The target is L-rhamnose 1-epimerase from Bacteroidota.

Target sequence: MKRVGMVTGIRPEKIAYYKELHAATWQGVLKKIHEANIRNYTIYLKQIDTAYYLFSHYEYIGTDYESDMKKIAADSVTQRWWRETAPCQLPLPEAAAKGETWTAMEEVFHAD

Starting binder sequence: SKLSEEQIKEAKESYKFFKQKYQEVEEEIEENPDDPSKERYLQRMAYVYGSKIKMYEMLLAQA

The predicted pose of the binder on its target:
């Protein structure tokens, strides 16, 4: 099992829409997340100073992370979902330099 | 494995979408020449949209 923690920024004017999207996350998106061996997926929102951030965490229980991520990226419902979420998000400089939306965070503690 | 017709259709839509978003960000940068922090912000978004465009180009080229 792999634990994944990530952070990205969010545009203040898109916060309400982002919350609306996730209050009724599309069933096809939830299905693909589950099929990709992702469990206990949570996203938190926090304002730090004048900026807003999304902090996500999930557990990955699969055996081939890259293969599972490629399947998600190819999925048509997921692609439609990303067209709604991507304009809301503001990548941190490290992630943007790699052409990625989310920045990986270092795990410093875990207890079962 | 080979993309389905539905996956190809959606990849074309994603390509068009991110090309448009990229153009909108580039225009916003040009409209705000005296705001360096906003320009850096928008450049990060443009970079990610450009990466998405390239990904869909490659995906469609293999279809």
């Amino acid at each position: 099992m792999k634990r994944v923690g990530m952070v990205t920024g969010i545009r203040p004017e898109k916060i309400a829409y982002y919350k609306e999207l996730h209050a009724a996350t599309w069933q096809g998106v939830l299905k693909k997340i589950h099929e990709a061996n992702i469990r206990n997926y949570t996203i938190y929102l926090k304002q730090i100073d004048t900026a807003y951030y999304l902090f996500s965490h999930y557990e990955y229980i699969g055996t081939d992370y890259e293969s599972d991520m490629k399947k998600i990226a190819a999925d048509s419902v997921t692609q439609r979902w990303w067209r709604e979420t991507a304009p809301c998000q503001l990548p941190l400089p490290e992630a943007a330099a790699k052409g990625e939306t989310w920045t990986a965070m270092e795990e410093v503690f875990h207890a079962d | 494995s080979k993309l389905s017709e539905e996956q190809i259709k959606e990849a074309k839509e994603s390509y068009k979408f991110f090309k448009q978003k990229y153009q909108e960000v580039e225009e916003e940068i040009e409209e705000n020449p005296d705001d360096p922090s906003k320009e850096r912000y928008l450049q990060r978004m443009a970079y990610v949209y450009g990466s998405k465009i390239k990904m869909y180009e490659m995906l469609l080229a293999q279809a």

All structures and binding outcomes here are computational estimates, and none has been measured.

The first design carries E to D at position 10 and Y to F at position 49, and is predicted to underperform the starting binder. In the binder's first helix, E10 forms salt bridges with target R80 and R83. The shorter D10 loses both and hydrogen-bonds to target S76 instead. F49, in the second helix, rests against target P87, which Y49 only grazes. Lost charge pairing is a plausible cause, though the mutations act together.

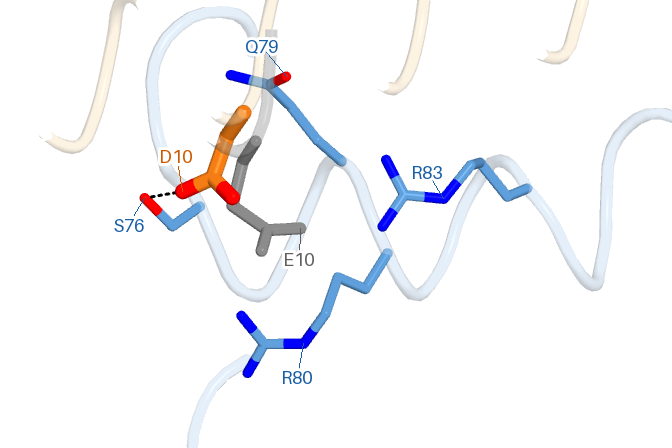
E to D at position 10, with the old side chain gray, the new one orange, and target S76, Q79, R80 and R83 blue. In every panel, a dashed line is a polar contact in that particular model; the text follows the consensus of the predictions, so the two can differ.

E to R at position 10 with S to R at position 51 yields a binder predicted to grip much less firmly than the starting one, still the current lead. No reliable bound arrangement emerges. R10 would bring positive charge toward two target arginines, while R51 puts a long side chain where serine hydrogen-bonds to the backbone of target G99. Either could contribute.

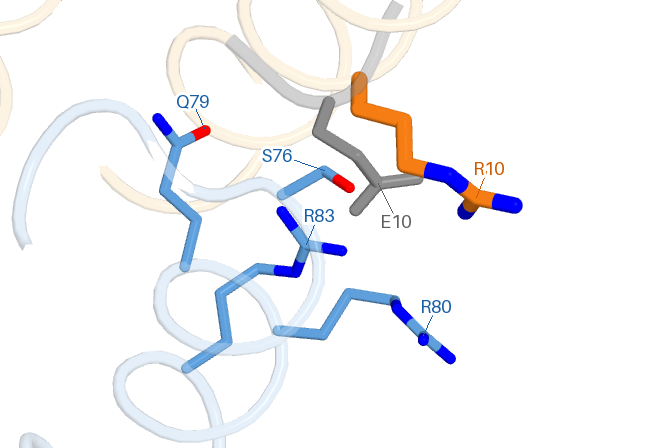
E to R at position 10, near target S76, Q79, R80 and R83.

The variant with V to Q at position 48 seems, by prediction, to bind far more strongly than the current lead. From the second helix, V48 lies against target P91 and G99. Q48 keeps the P91 contact and hydrogen-bonds to target Q89, T101 and the backbone of A86. Its longer, polar side chain apparently finds partners that valine cannot use. This design becomes the current lead.

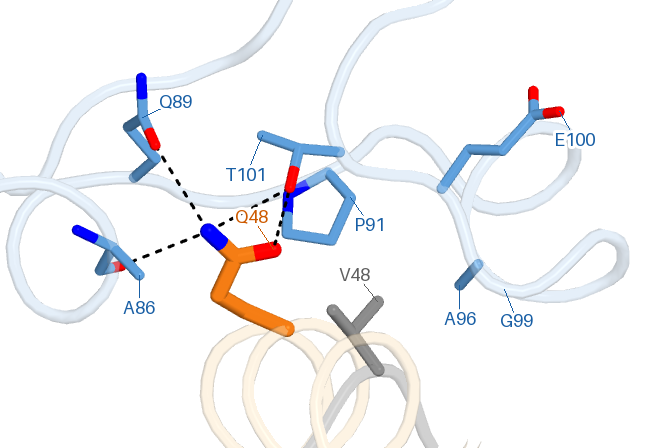
V to Q at position 48, among target A86, Q89, P91, G99 and T101.

The next design carries E to D at position 6 and F to L at position 18, and is predicted to fall far below the current lead. In the first helix, E6 rests on target S76 and F18 covers target R83 and A86. Both replacements are smaller and may not reach as well, but the variant cannot be placed on the target with confidence.

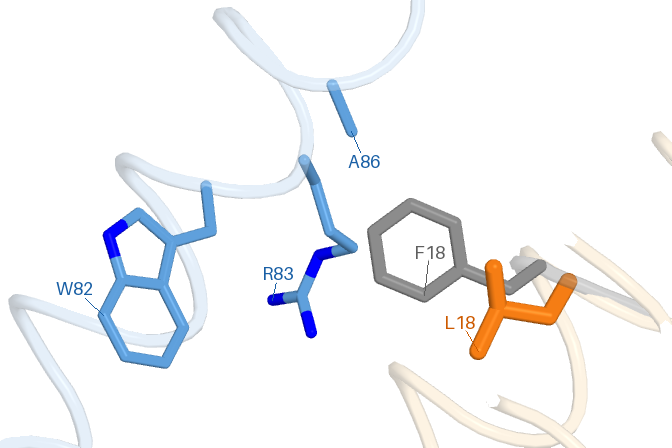
F to L at position 18, beside target W82, R83 and A86.

F to Y at position 17 with Y to H at position 56 gives a weaker predicted grip than the current lead. Y17 gains a hydrogen bond to the backbone of target R83 but gives up the contact F17 makes with target P87. The smaller H56 nearly loses target Q79, as does the hydrogen bond from binder S14. One new bond seems not to repay these losses.

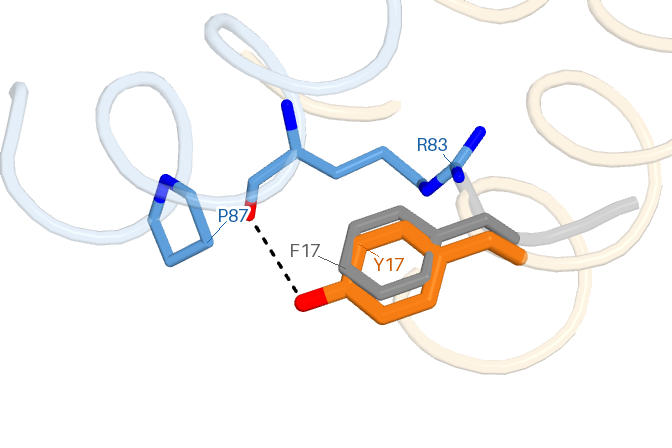
F to Y at position 17, beside target R83 and P87.

With E to P at position 13 and K to A at position 54, modelled binding appears much weaker than the current lead's. Both original residues only skirt the target, yet binder Q48 loses its bond to target Q89, and binder L59 leaves target A74. Proline lacks the backbone NH that a helix needs, so it may disturb the first helix.

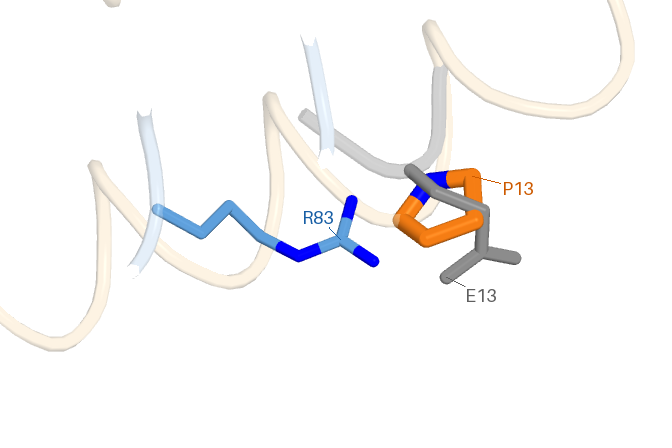
E to P at position 13, near target R83.

A design carrying Y to L at position 49 and Q to E at position 62 is expected to underperform the current lead. Here Y49 lies against target P87, a contact leucine fails to keep, while position 62 has no lasting contact either way. An aromatic ring may suit the target's proline better.

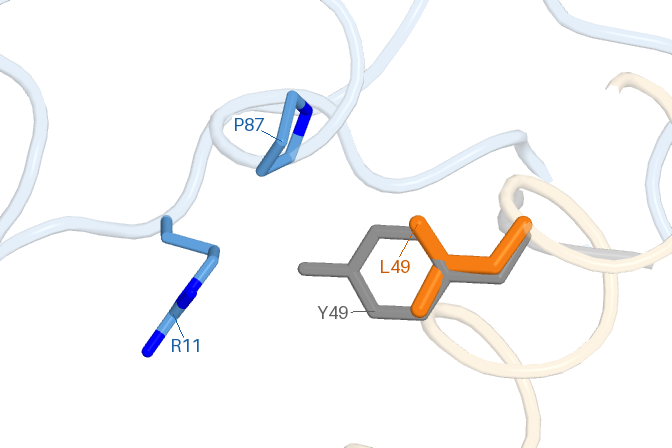
Y to L at position 49, with target R11 and P87.

A to P at position 11 with M to L at position 45 produces a much looser predicted grip than the current lead. L45 retains methionine's contacts with target R11 and L90. P11 still touches target Q79, but the hydrogen bonds to it from the binder's A11 backbone and from S14 disappear. Proline within the helix is the likelier cause, though it is not isolated.

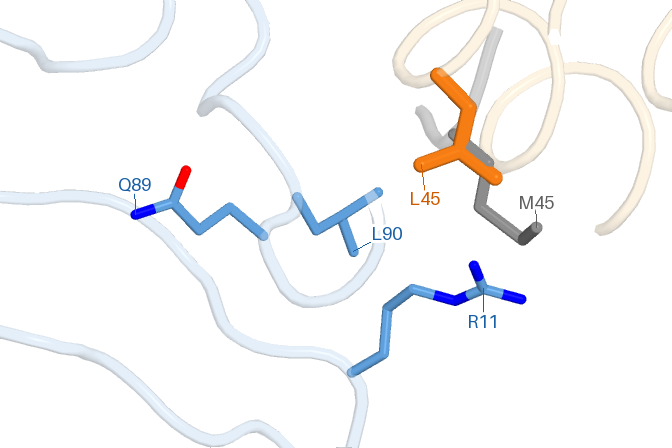
M to L at position 45, near target R11, Q89 and L90.

The variant with F to Y at position 18 and E to V at position 39 seems to bind more strongly than the current lead in the model. Y18 stays on target R83 but leaves A86, and position 39 makes no lasting contact. Binder R44 gains contact with target P93 and A96, and S51 bonds to the target's G99 backbone. The mutated residues' own contacts do not explain the gain. Both mutations are carried forward.

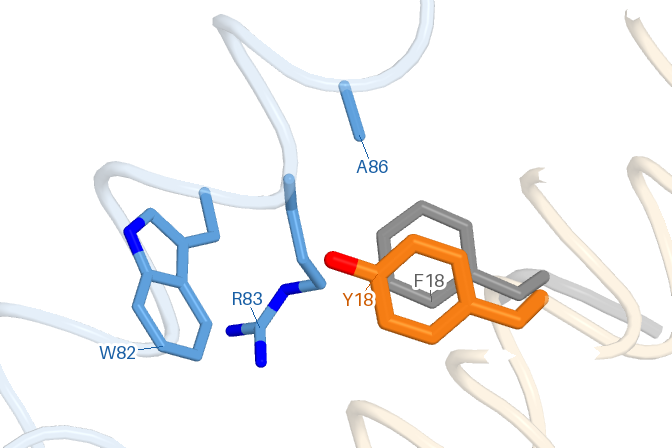
F to Y at position 18, beside target W82, R83 and A86.

Next come L to Y at position 3 and Q to E at position 62, predicted together to outperform the current lead. In the binder's N-terminal loop, L3 only brushes target A74, whereas the larger Y3 settles against it. The backbone of binder E6 and Q7 gains hydrogen bonds to target S76, and that of Q7 to Q79 too. E62 stays clear of the target, which suggests, without proving, that tyrosine matters more. Both join the current lead.

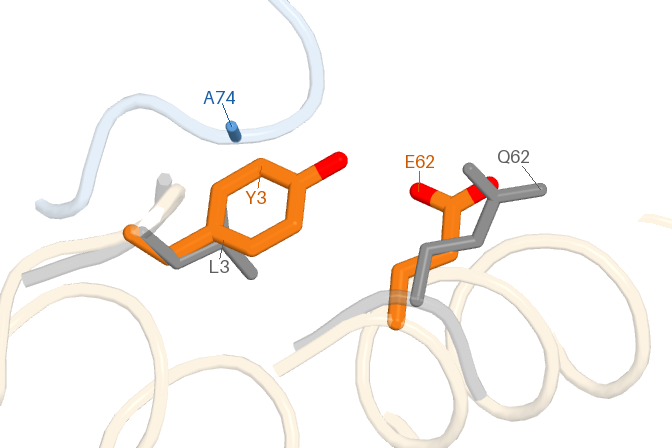
L to Y at position 3 and Q to E at position 62, with target A74.

Y to E at position 56 yields a binder predicted to grip far less firmly than the current lead. From the second helix, Y56 lies against target Q79 and hydrogen-bonds to the backbone of target A73. With glutamate, no dependable binding arrangement is found. As the earlier histidine also suggests, this site seems to need tyrosine's broad ring and distant hydroxyl.

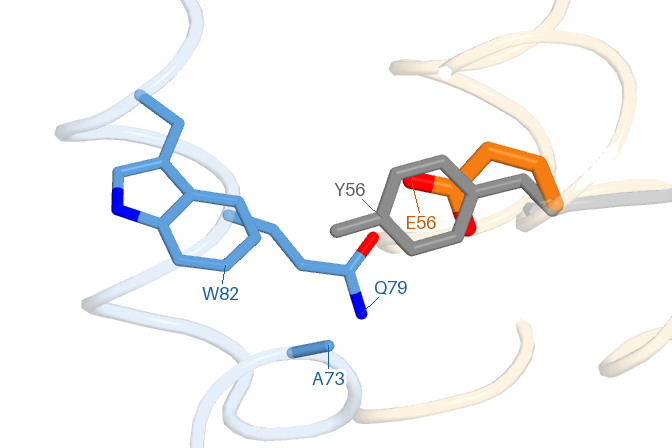
Y to E at position 56, laid onto the earlier design's pose, with target A73, Q79 and W82.

With Y to L at position 41 and Q to F at position 48, computed binding looks much weaker than the current lead's. L41 nearly loses the contact Y41 has with target L90. F48 spreads onto target A96, G99 and E100 but cannot make glutamine's hydrogen bonds to A86 and T101. Together with the valine result, this suggests that polar pairing matters more than bulk at position 48.

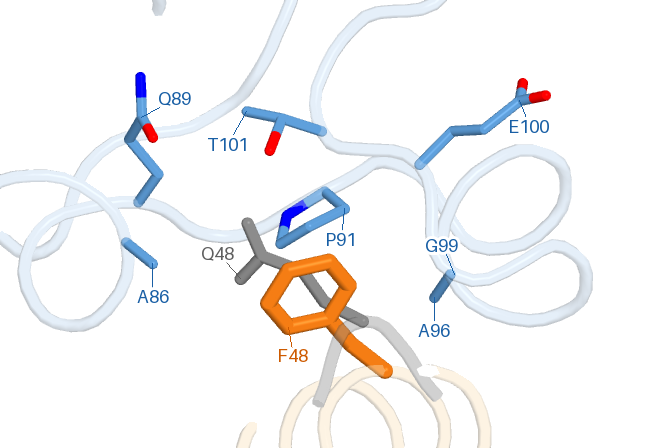
Q to F at position 48, among target A86, P91, A96, G99, E100 and T101.

A design carrying L to F at position 59 is predicted to fall well short of the current lead. Both side chains, late in the second helix, touch target A74. With phenylalanine, however, binder Q7 loses its backbone bonds to target S76 and Q79, and S14 loses its bond to Q79. The larger ring may nudge the first helix out of place.

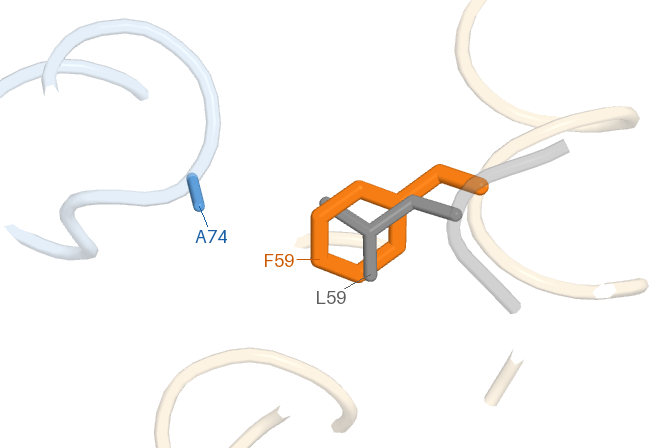
L to F at position 59, beside target A74.

E to I at position 10 gives a far weaker predicted grip than the current lead. Isoleucine still lies against target S76, Q79 and R80, but the salt bridges to R80 and R83 vanish, as do the backbone bonds from binder E6 and Q7. A new bridge from binder E13 to target R83 does not compensate. All the substitutions here point to a need for both negative charge and reach.

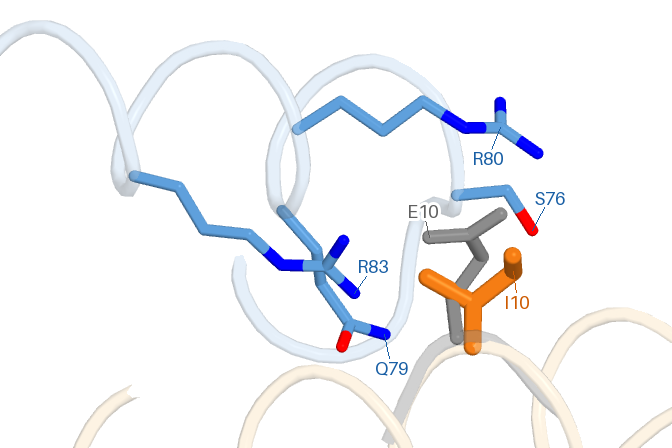
E to I at position 10, near target S76, Q79, R80 and R83.

The variant with E to P at position 13 alone seems, by prediction, to bind much less strongly than the current lead. Both residues only graze target R83, but binder E6 and Q7 lose their backbone bonds to the target, despite new bonds from binder Y41 and Y56. Proline is thus sufficient for the drop, probably by distorting the helix.

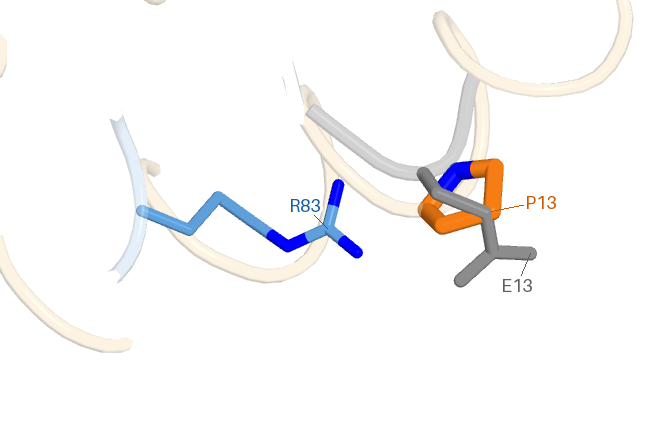
E to P at position 13, near target R83.

A design carrying S to I at position 51 is predicted to roughly match the current lead. Isoleucine gives up serine's hydrogen bond to the target's G99 backbone and rests against target P91, G99 and E100. Added packing apparently balances the lost bond, and the current lead keeps serine.

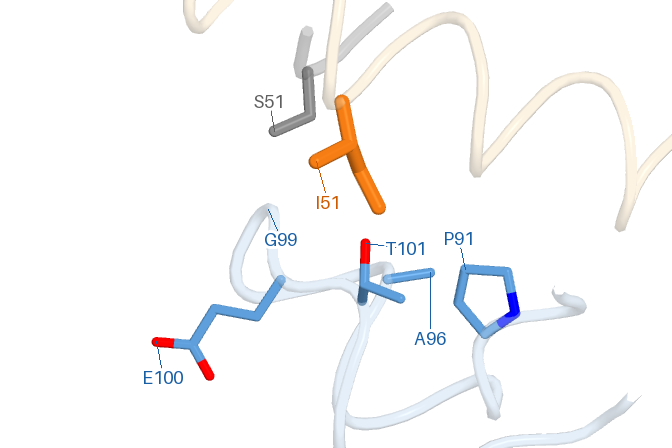
S to I at position 51, near target P91, G99 and E100.

The best design overall carries L to Y at position 3, F to Y at 18, E to V at 39, V to Q at 48 and Q to E at 62. Its modelled interface is confident, and its predicted binding far exceeds the starting binder's.

Final binder sequence: SKYSEEQIKEAKESYKFYKQKYQEVEEEIEENPDDPSKVRYLQRMAYQYGSKIKMYEMLLAEA

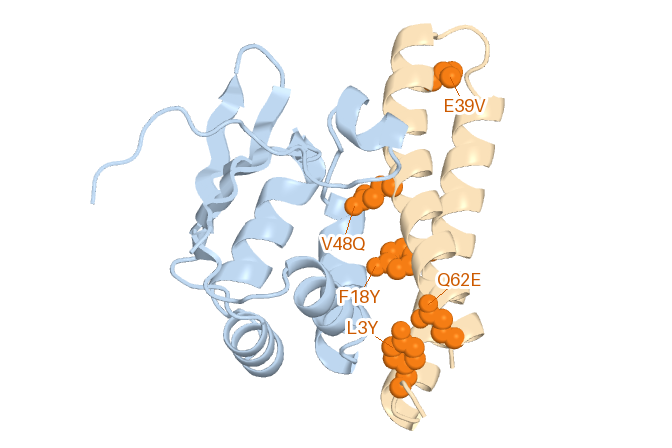
The whole final complex, with the target pale blue, the binder pale orange and the side chains that differ from the start as orange spheres.

For this target, the predictions favor a long acidic side chain at binder position 10, facing target R80 and R83, and glutamine at 48, bonding to target A86 and T101. They favor tyrosine at 56 against target Q79, and leucine at 59 beside target A74. On evidence from paired mutations, they also favor aromatic rings at binder positions 3, 17, 18, 41 and 49, lying against target A74, R83, P87 and L90. Position 51 accepts serine or isoleucine. They disfavor proline within the first helix, loss of charge or length at 10, a nonpolar residue at 48, glutamate at 56 and phenylalanine at 59.